Sequence changes in a minibinder against DinB

Our target is the damage-inducible protein DinB from Balneolaceae.

Target sequence: MDDRQKIQHLFQFDLWCNRKLAEKLIAEEDFEQRSACVAFLSHIINAQKIWYNRVIDLEIEATDIWQEYQPDEISSKARKIQVKWLNLIGDHEVNLETVIYYTNSKGVEYQNPLWQICHHLIIHGQHHRAQISLLLRKSGIEPPASDYIFYTRDRA

Starting minibinder: MTAQEARFIDRARQTTAIASRLLKKLEESGSDSDDAEELMRKVRKKLAHLKVVRELLDAGEIKKAARLIAKIFGVKYDG

This is the structural model for those sequences.
């Protein structure tokens, strides 16, 4: 696999994890930390939407990084943004070394190559999924497997 | 040309390239969903503004191009 295909593989892993957590949160309807788990999972998706909008650099309405989704919406919303990322990364006319310029809400300018933004989203997602897994375990609920190495071994 | 102006021009070029690829893919898909139509309108609007930037650069109007880029992207231009 080339670098582009490896990044696409990481986004596929990310979606696989997020959908399994969404299914877990649908099935486990009543535990103390459920709303925090829903918020972290929604945050992963919102970060992907915010960064996609920064990369295309259009005047698109702001995405609230803390917008919460119902657990039964999460699989569809995660797939929708993942398709956008896969299409962008899969276009061989798009250079992964392209420098993306963006600004924060205070007008401060930053820049990163596109591949770094992709890696950030994968790392960011795994970080918050670890928080979700911890909250599930504290509630006596077995979290779905989310280790990347398990994904590579075709485990269920 | 200042370092800031060079960065602004590079940003305009990169955004033009990505927006052009996105528009081409949207047009080739033939989708007419409300989301796709809205995205295409926003992309076309951005490309029209960036075309004016290119025209100013072709005319050698570096400072005017930088001021327009600053306006398009909502950033401060020091010149």
């Amino acid at each position: 696999m080339d670098d582009r295909q490896k990044i696409q593989h990481l986004f596929q892993f990310d979606l696989w994890c997020n959908r399994k957590l969404a299914e877990k949160l649908i099935a486990e309807e009543d535990f103390e930390q459920r709303s925090a788990c829903v918020a972290f999972l929604s945050h992963i998706i919102n970060a992907q939407k915010i960064w996609y909008n920064r990369v295309i650099d259009l005047e698109i309405e702001a995405t609230d990084i803390w917008q919460e989704y119902q657990p039964d919406e999460i699989s569809s919303k995660a797939r929708k943004i993942q398709v956008k990322w896969l299409n962008l990364i899969g276009d061989h006319e798009v250079n992964l070394e392209t420098v993306i310029y963006y600004t924060n809400s205070k007008g401060v300018e930053y820049q990163n190559p596109l591949w770094q933004i992709c890696h950030h989203l994968i790392i960011h997602g795994q970080h918050h999924r670890a928080q979700i897994s911890l909250l599930l375990r504290k509630s006596g609920i077995e979290p779905p497997a989310s280790d990347y190495i398990f994904y590579t071994r075709d485990r269920a | 040309m200042t370092a800031q102006e060079a960065r602004f021009i590079d940003r305009a070029r990169q955004t033009t390239a990505i927006a052009s690829r996105l528009l081409k893919k949207l047009e080739e898909s033939g989708s007419d969903s409300d989301d796709a139509e809205e995205l295409m309108r926003k992309v076309r609007k951005k490309l029209a503004h960036l075309k004016v930037v290119r025209e100013l650069l072709d005319a050698g109007e570096i400072k005017k191009a930088a001021r327009l880029i600053a306006k398009i992207f909502g950033v401060k231009y020091d010149g």

Every structure and outcome here is computed rather than measured, with each mutation's effect inferred from how a predictive model judges the interface.

1. We begin with R11K. Arg11, in the binder's first helix, forms a salt bridge with the target's Asp57 and rests against its Tyr101. Predicted binding after R11K deteriorates sharply, and the starting sequence remains our working design. The model cannot place this mutant reliably. Lysine keeps the positive charge, so charge alone apparently cannot stand in for arginine here.

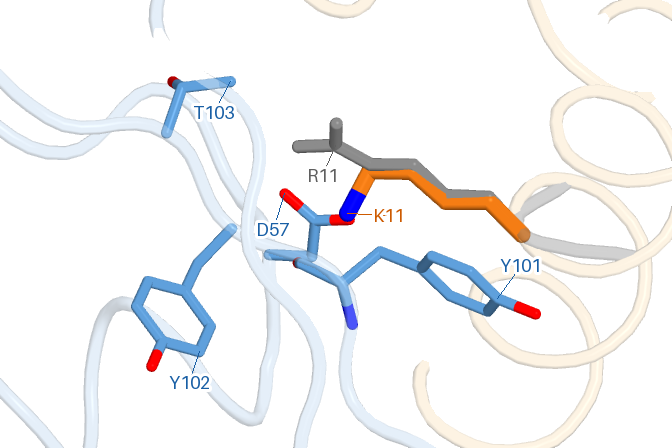
R11K laid onto the earlier design's pose, with the old side chain gray, the new one orange, and target residues including Asp57 and Tyr101 blue. Throughout, dashed lines are the polar contacts of just the one model drawn; the discussion ignores those that don't recur across predictions.

2. R11A cuts the same arginine, the partner of target Asp57 and Tyr101, back to a methyl group. The prediction marks R11A as strongly affinity-reducing. Again no dependable binding arrangement emerges, perhaps because alanine is too short to reach either partner.

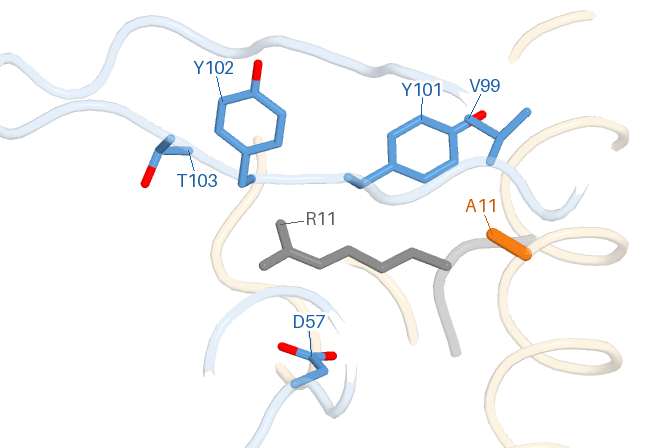
R11A, with target residues Asp57, Val99 and Tyr101.

3. K25R lies farther along the first helix, where Lys25 hydrogen-bonds to the backbone of target Asn87 and forms a close salt bridge with target Asp91. K25R gives a better predicted binder and becomes the working design. Arg25 keeps the bridge and now leans on Asn87, while binder Arg21 settles against Asp91 and binder Val75 eases away from target Glu109. Arginine's broader charged group may suit this acidic loop better.

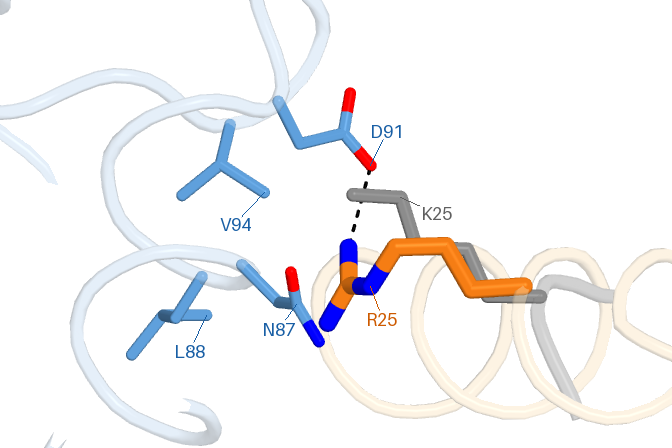
K25R beside target residues Asn87, Leu88, Asp91 and Val94.

4. Next comes R21H/F73N. Binder Arg21 bridges to target Asp91 and also lies against its Glu93 and Val94, while Phe73, in the binder's third helix, touches target Asp57. Modelled binding after this pair deteriorates greatly. His21 hydrogen-bonds to Asp91, but Asn73 finds no lasting partner. The binder shifts, separating its Asp10 from target Tyr101 and breaking its Arg11 bridge to Asp57. Those losses may explain the result, though we cannot assign them to either mutation.

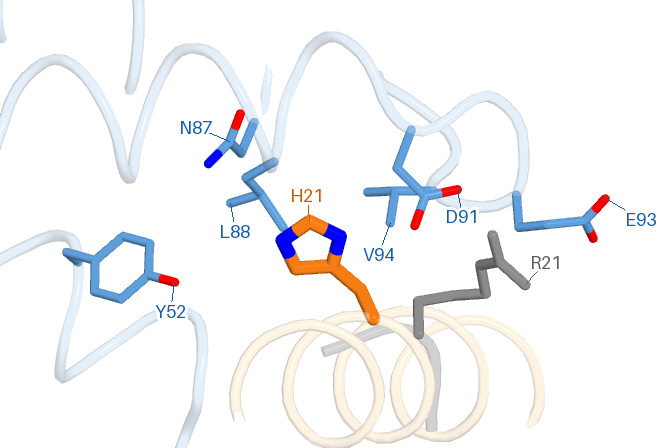
R21H among target residues Asn87, Leu88, Asp91, Glu93 and Val94.

5. R25F puts an aromatic ring in place of the binder arginine that meets target Asn87 and pairs with target Asp91. R25F is computed to be strongly affinity-reducing. There is no trustworthy complex to inspect. Since lysine and arginine both form the salt bridge and phenylalanine cannot, the missing charge is a plausible cause.

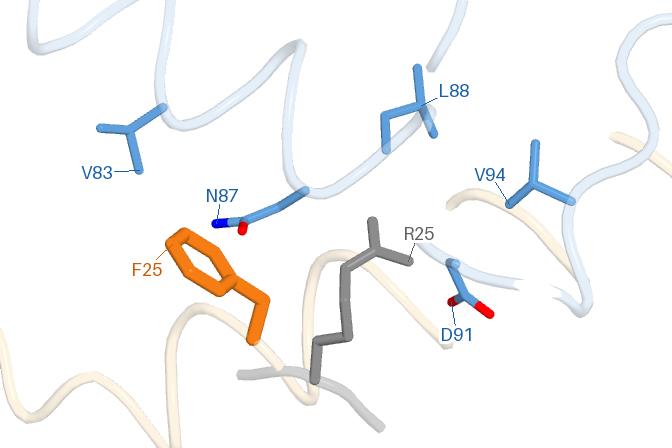
R25F, with target residues Val83, Asn87, Leu88 and Asp91.

6. D10I/K46F alters two binder helices. Asp10, in the first, hydrogen-bonds to target Tyr101; Lys46, in the second, bonds to the backbone of target Asp57 and lies along target Leu58. The predicted result is a much worse binder. Its position on the target is uncertain. Neither new side chain can form hydrogen bonds, which may matter, but their effects cannot be separated.

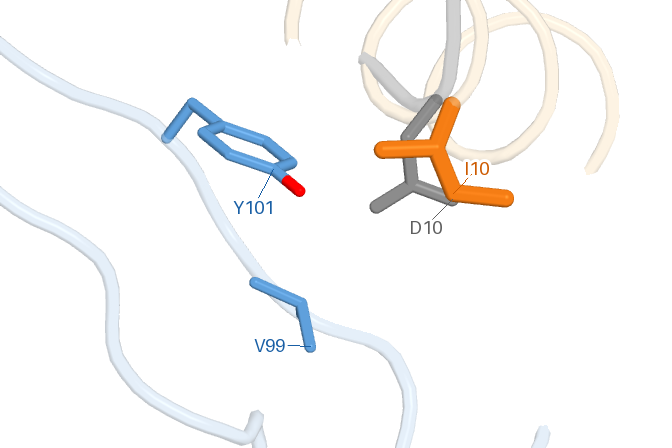
D10I laid onto the earlier design's pose, near target Val99 and Tyr101.

7. D10R reverses the charge of binder Asp10, which sits against target Tyr101 and hydrogen-bonds to it. Expected binding after D10R falls steeply. Yet Arg10 keeps both interactions, binder Arg7 gains a salt bridge to target Glu109, and binder Leu39 reaches target Ile60. The contacts do not explain this outcome.

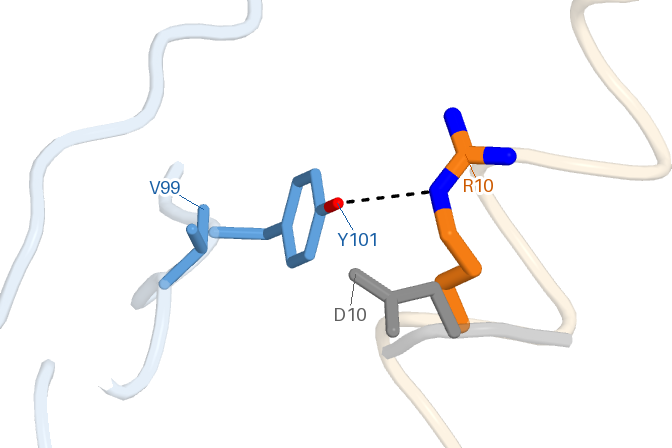
D10R next to target residues Val99 and Tyr101.

8. In Q14L/V75S, we change binder Gln14, which rests on target Thr98, and binder Val75, a loop residue that only grazes target Thr103 and Glu109. The model rates the pair as strongly affinity-reducing. Leu14 contacts target Val94 as well as Thr98, and Ser75 just brushes target Tyr101. The binder moves, and its Asp10 and Thr15 lose their hydrogen bonds to target Tyr101 and Asp57. New nonpolar contact seems not to repay that cost, whichever mutation causes the shift.

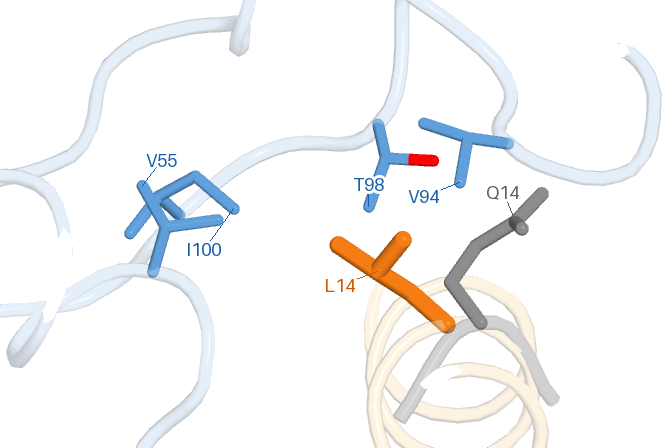
Q14L with the old binder laid onto the new pose, near target Val55, Val94, Thr98 and Ile100.

9. R11G removes the binder side chain that spans target Asp57 and Tyr101. R11G makes a far worse binder in the prediction. No convincing docked position appears. As with alanine, nothing is left to reach those partners, and glycine's flexibility may also loosen the helix.

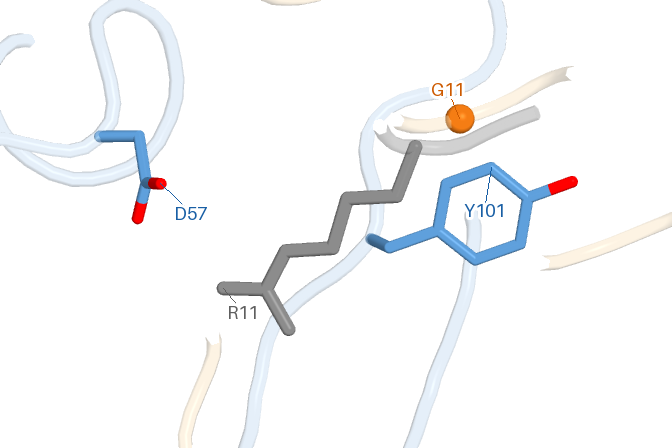
R11G, with target residues Asp57 and Tyr101.

10. L22Y enlarges binder Leu22, which makes a hydrophobic contact with target Ile56. Computed binding after L22Y deteriorates markedly. Tyr22 lies against target Leu58 and Ile60 instead, and gains elsewhere, including a hydrogen bond from binder Gln14 to target Thr98, do not compensate. The ring is probably too bulky for the place leucine fills beside Ile56.

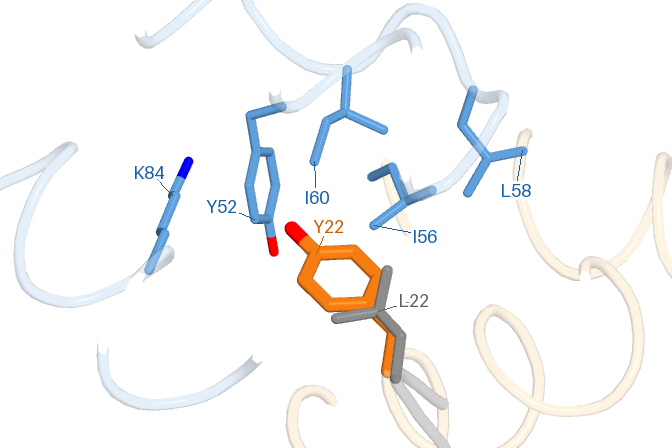
L22Y among target residues Tyr52, Ile56, Leu58 and Ile60.

11. R21F returns to binder Arg21, with its salt bridge to target Asp91 and its contacts with neighbouring Glu93 and Val94. We can label R21F as severely affinity-reducing in the model. Phe21 touches target Asn87, Leu88, Asp91 and Val94, but cannot form the bridge. Binder Arg25 loses its own bridge to Asp91 too, although binder Lys24 picks one up. A ring here seems a poor exchange for the original charge pairing.

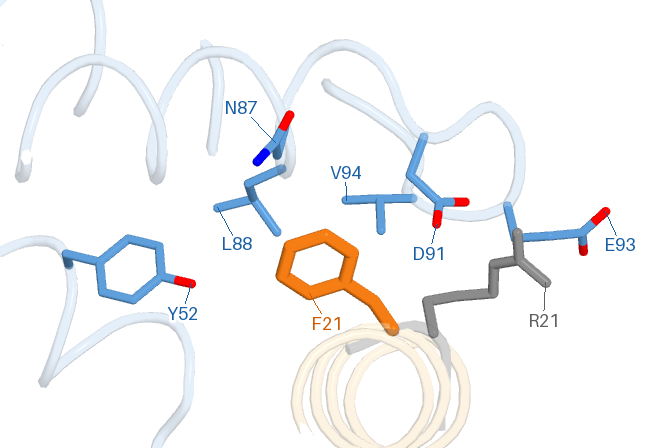
R21F, with target residues Asn87, Leu88, Asp91, Glu93 and Val94.

12. R11E/R25I replaces the binder arginines that pair with target Asp57 and Asp91, respectively. We get a much worse predicted binder. The model finds no reliable way to seat it. Glu11 would bring a negative charge toward Asp57, and Ile25 cannot pair with Asp91, so either or both could be responsible.

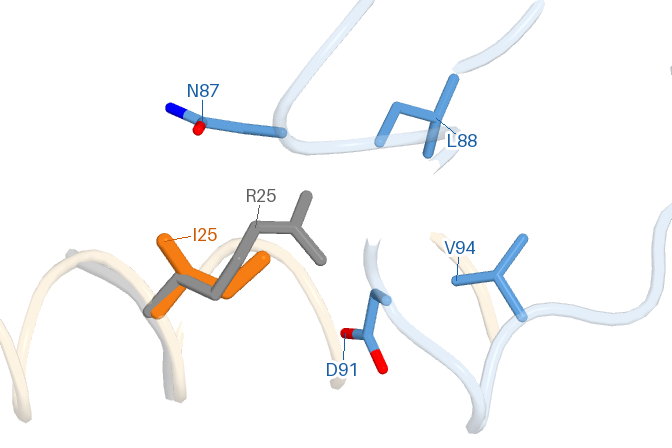
R25I laid onto the earlier design's pose, near target Asn87, Leu88, Asp91 and Val94.

13. Q14N shortens binder Gln14, which lies against target Thr98, by one methylene group. Predicted binding after Q14N improves greatly, and the mutation joins K25R in the working design. Asn14 keeps the Thr98 contact and adds a hydrogen bond to the backbone of Val99, in a target strand. Binder Arg25 also moves from target Asn87 to rest against Asp91. The shorter side chain probably holds its amide at a good distance for that backbone bond.

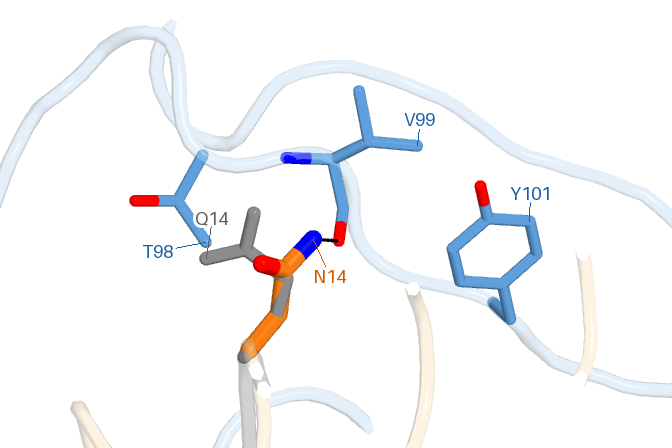
Q14N beside target residues Thr98, Val99 and Tyr101.

14. K42A/V43A trims two neighbours in the binder's second helix: Lys42 lies against target Leu58, which Val43 only skims. The pair is predicted to be affinity-enhancing, so both mutations enter the working design. The alanines meet Leu58 much as their predecessors do. The gains come nearby, where binder Asp35 touches target Lys80 and bridges to target Lys84, and binder Glu38 meets target Ile60. Smaller side chains may let the helix settle more snugly, though neither mutation can take the credit alone.

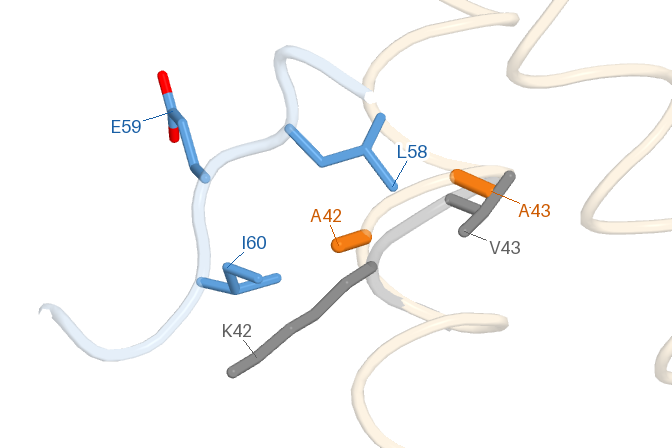
K42A/V43A, with target residues Leu58, Glu59 and Ile60.

15. Now take R7S/K46I. Binder Arg7 rests on target Tyr101, and binder Lys46 contacts target Leu58 while hydrogen-bonding to the backbone of target Asp57. The model returns a far worse binder. Ser7 and Ile46 still touch Tyr101 and Leu58, but the backbone bond is gone. That loss is a reasonable suspect, although shrinking Arg7 could also contribute.

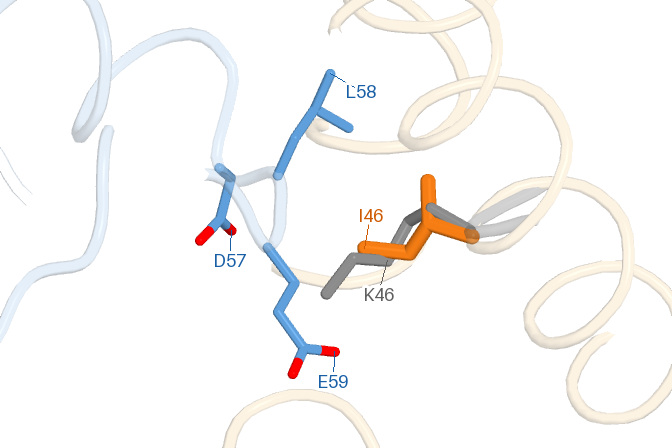
K46I near target residues Asp57, Leu58 and Glu59.

16. R11Q puts a neutral amide in place of binder Arg11, which still bridges to target Asp57 and lies against target Tyr101. Modelled binding after R11Q remains comparable, and the working design keeps arginine. Gln11 holds the Tyr101 contact without the bridge; binder Thr15 loses its hydrogen bond to Asp57, and binder Ala43 closes on target Leu58. So the bridge appears dispensable here. Glutamine may fit better than the earlier replacements, or the mutations adopted since may make the interface more forgiving.

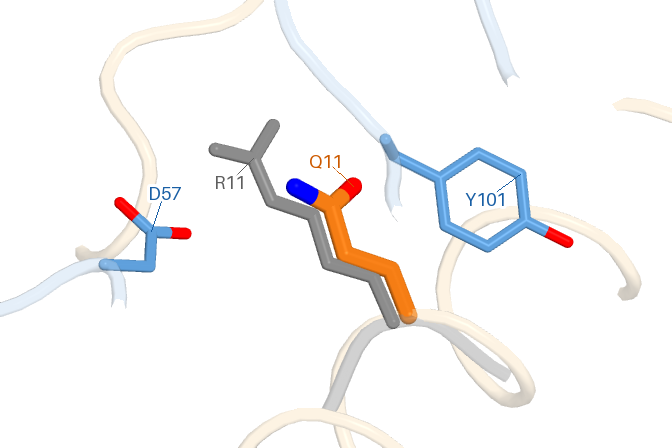
R11Q beside target residues Asp57 and Tyr101.

17. T15R lengthens binder Thr15, which touches target Asp57 and hydrogen-bonds to it. The computed verdict on T15R is affinity-reducing. Arg15 gains a salt bridge with Asp57 and a bond to the backbone of target Val55. Meanwhile, binder Asp35 draws back from target Lys80, and binder Glu38 loses both a backbone bond and a like-charge approach to target Glu61. The larger side chain may disturb how the second helix sits, but the evidence is mixed.

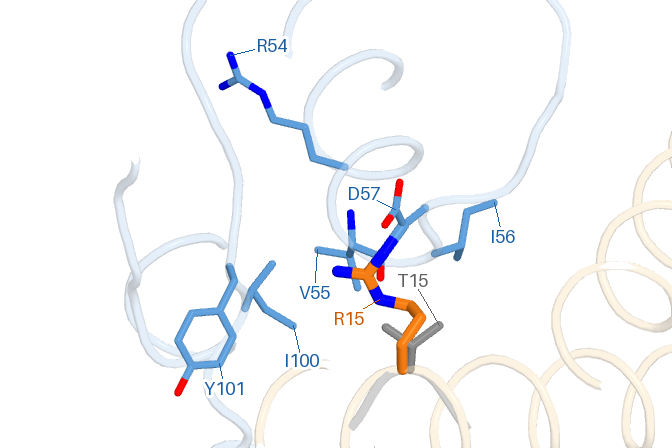
T15R, with target residues Val55, Ile56, Asp57 and Tyr101.

18. D10G/T15M changes binder Asp10 and Thr15, the hydrogen-bond partners of target Tyr101 and Asp57. This is expected to be a much worse binder. Gly10 hardly reaches Tyr101, and binder Arg7 loses hold of that ring, while Met15 lies against target Ile56 and Asp57 without a hydrogen bond. The lost polar interactions are a likely cause, though we cannot divide the effect between the mutations.

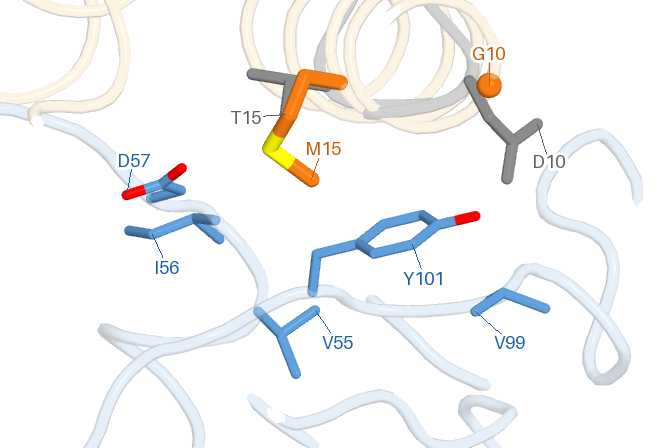
D10G/T15M among target residues Ile56, Asp57, Val99 and Tyr101.

19. R7K swaps binder Arg7, which leans on target Tyr101, for another long, positive residue. Predicted binding after R7K stays about the same, and the working design is unchanged. Lys7 also rests on the ring, suggesting that either side chain can supply this contact.

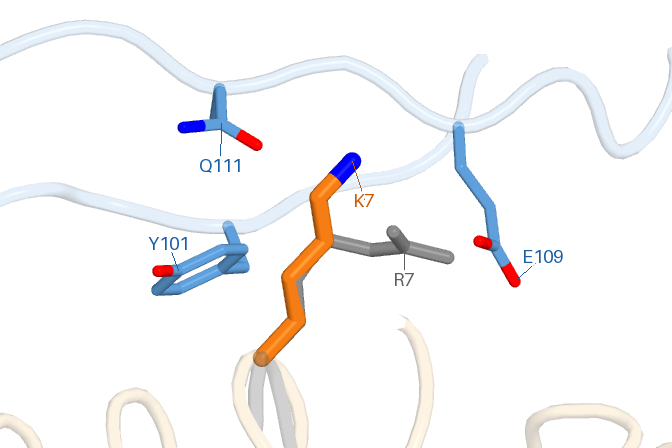
R7K, with target residues Tyr101, Glu109 and Gln111.

The best design overall carries Q14N/K25R/K42A/V43A. It is predicted to bind far better than the start, and its interface is modelled with confidence.

Final sequence: MTAQEARFIDRARNTTAIASRLLKRLEESGSDSDDAEELMRAARKKLAHLKVVRELLDAGEIKKAARLIAKIFGVKYDG

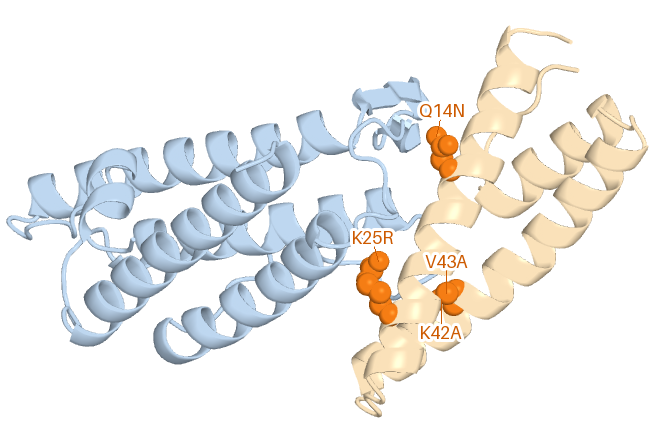
The whole final complex, with the target pale blue, the binder pale orange, and side chains that differ from the start as orange spheres.

So what does this target want? Along its Thr98 to Tyr101 stretch, the predictions favor asparagine at binder position 14, where it can bond to the target's backbone, and aspartate at position 10, facing Tyr101. Binder position 7 accepts arginine or lysine. Position 11 does well with arginine and tolerates glutamine in the final background, whereas lysine, alanine and glycine fare badly in earlier ones.

Around target Asp91, the predictions favor positive charge, with arginine at binder positions 21 and 25. Along the target loop from Ile56 to Glu61, they favor a binder with leucine at 22 against Ile56, threonine at 15 bonding to Asp57, and the alanine pair at 42 and 43 beside Leu58. Binder Lys46 and Phe73 seem worth keeping, although they are changed only in double mutants.

The predictions argue against phenylalanine at binder positions 21 or 25, tyrosine at 22, and arginine at 10 or 15. Several of these add contacts and still lower predicted binding, so a side chain that suits its partner and leaves neighbouring interactions intact appears to matter more than one that simply touches more of the target.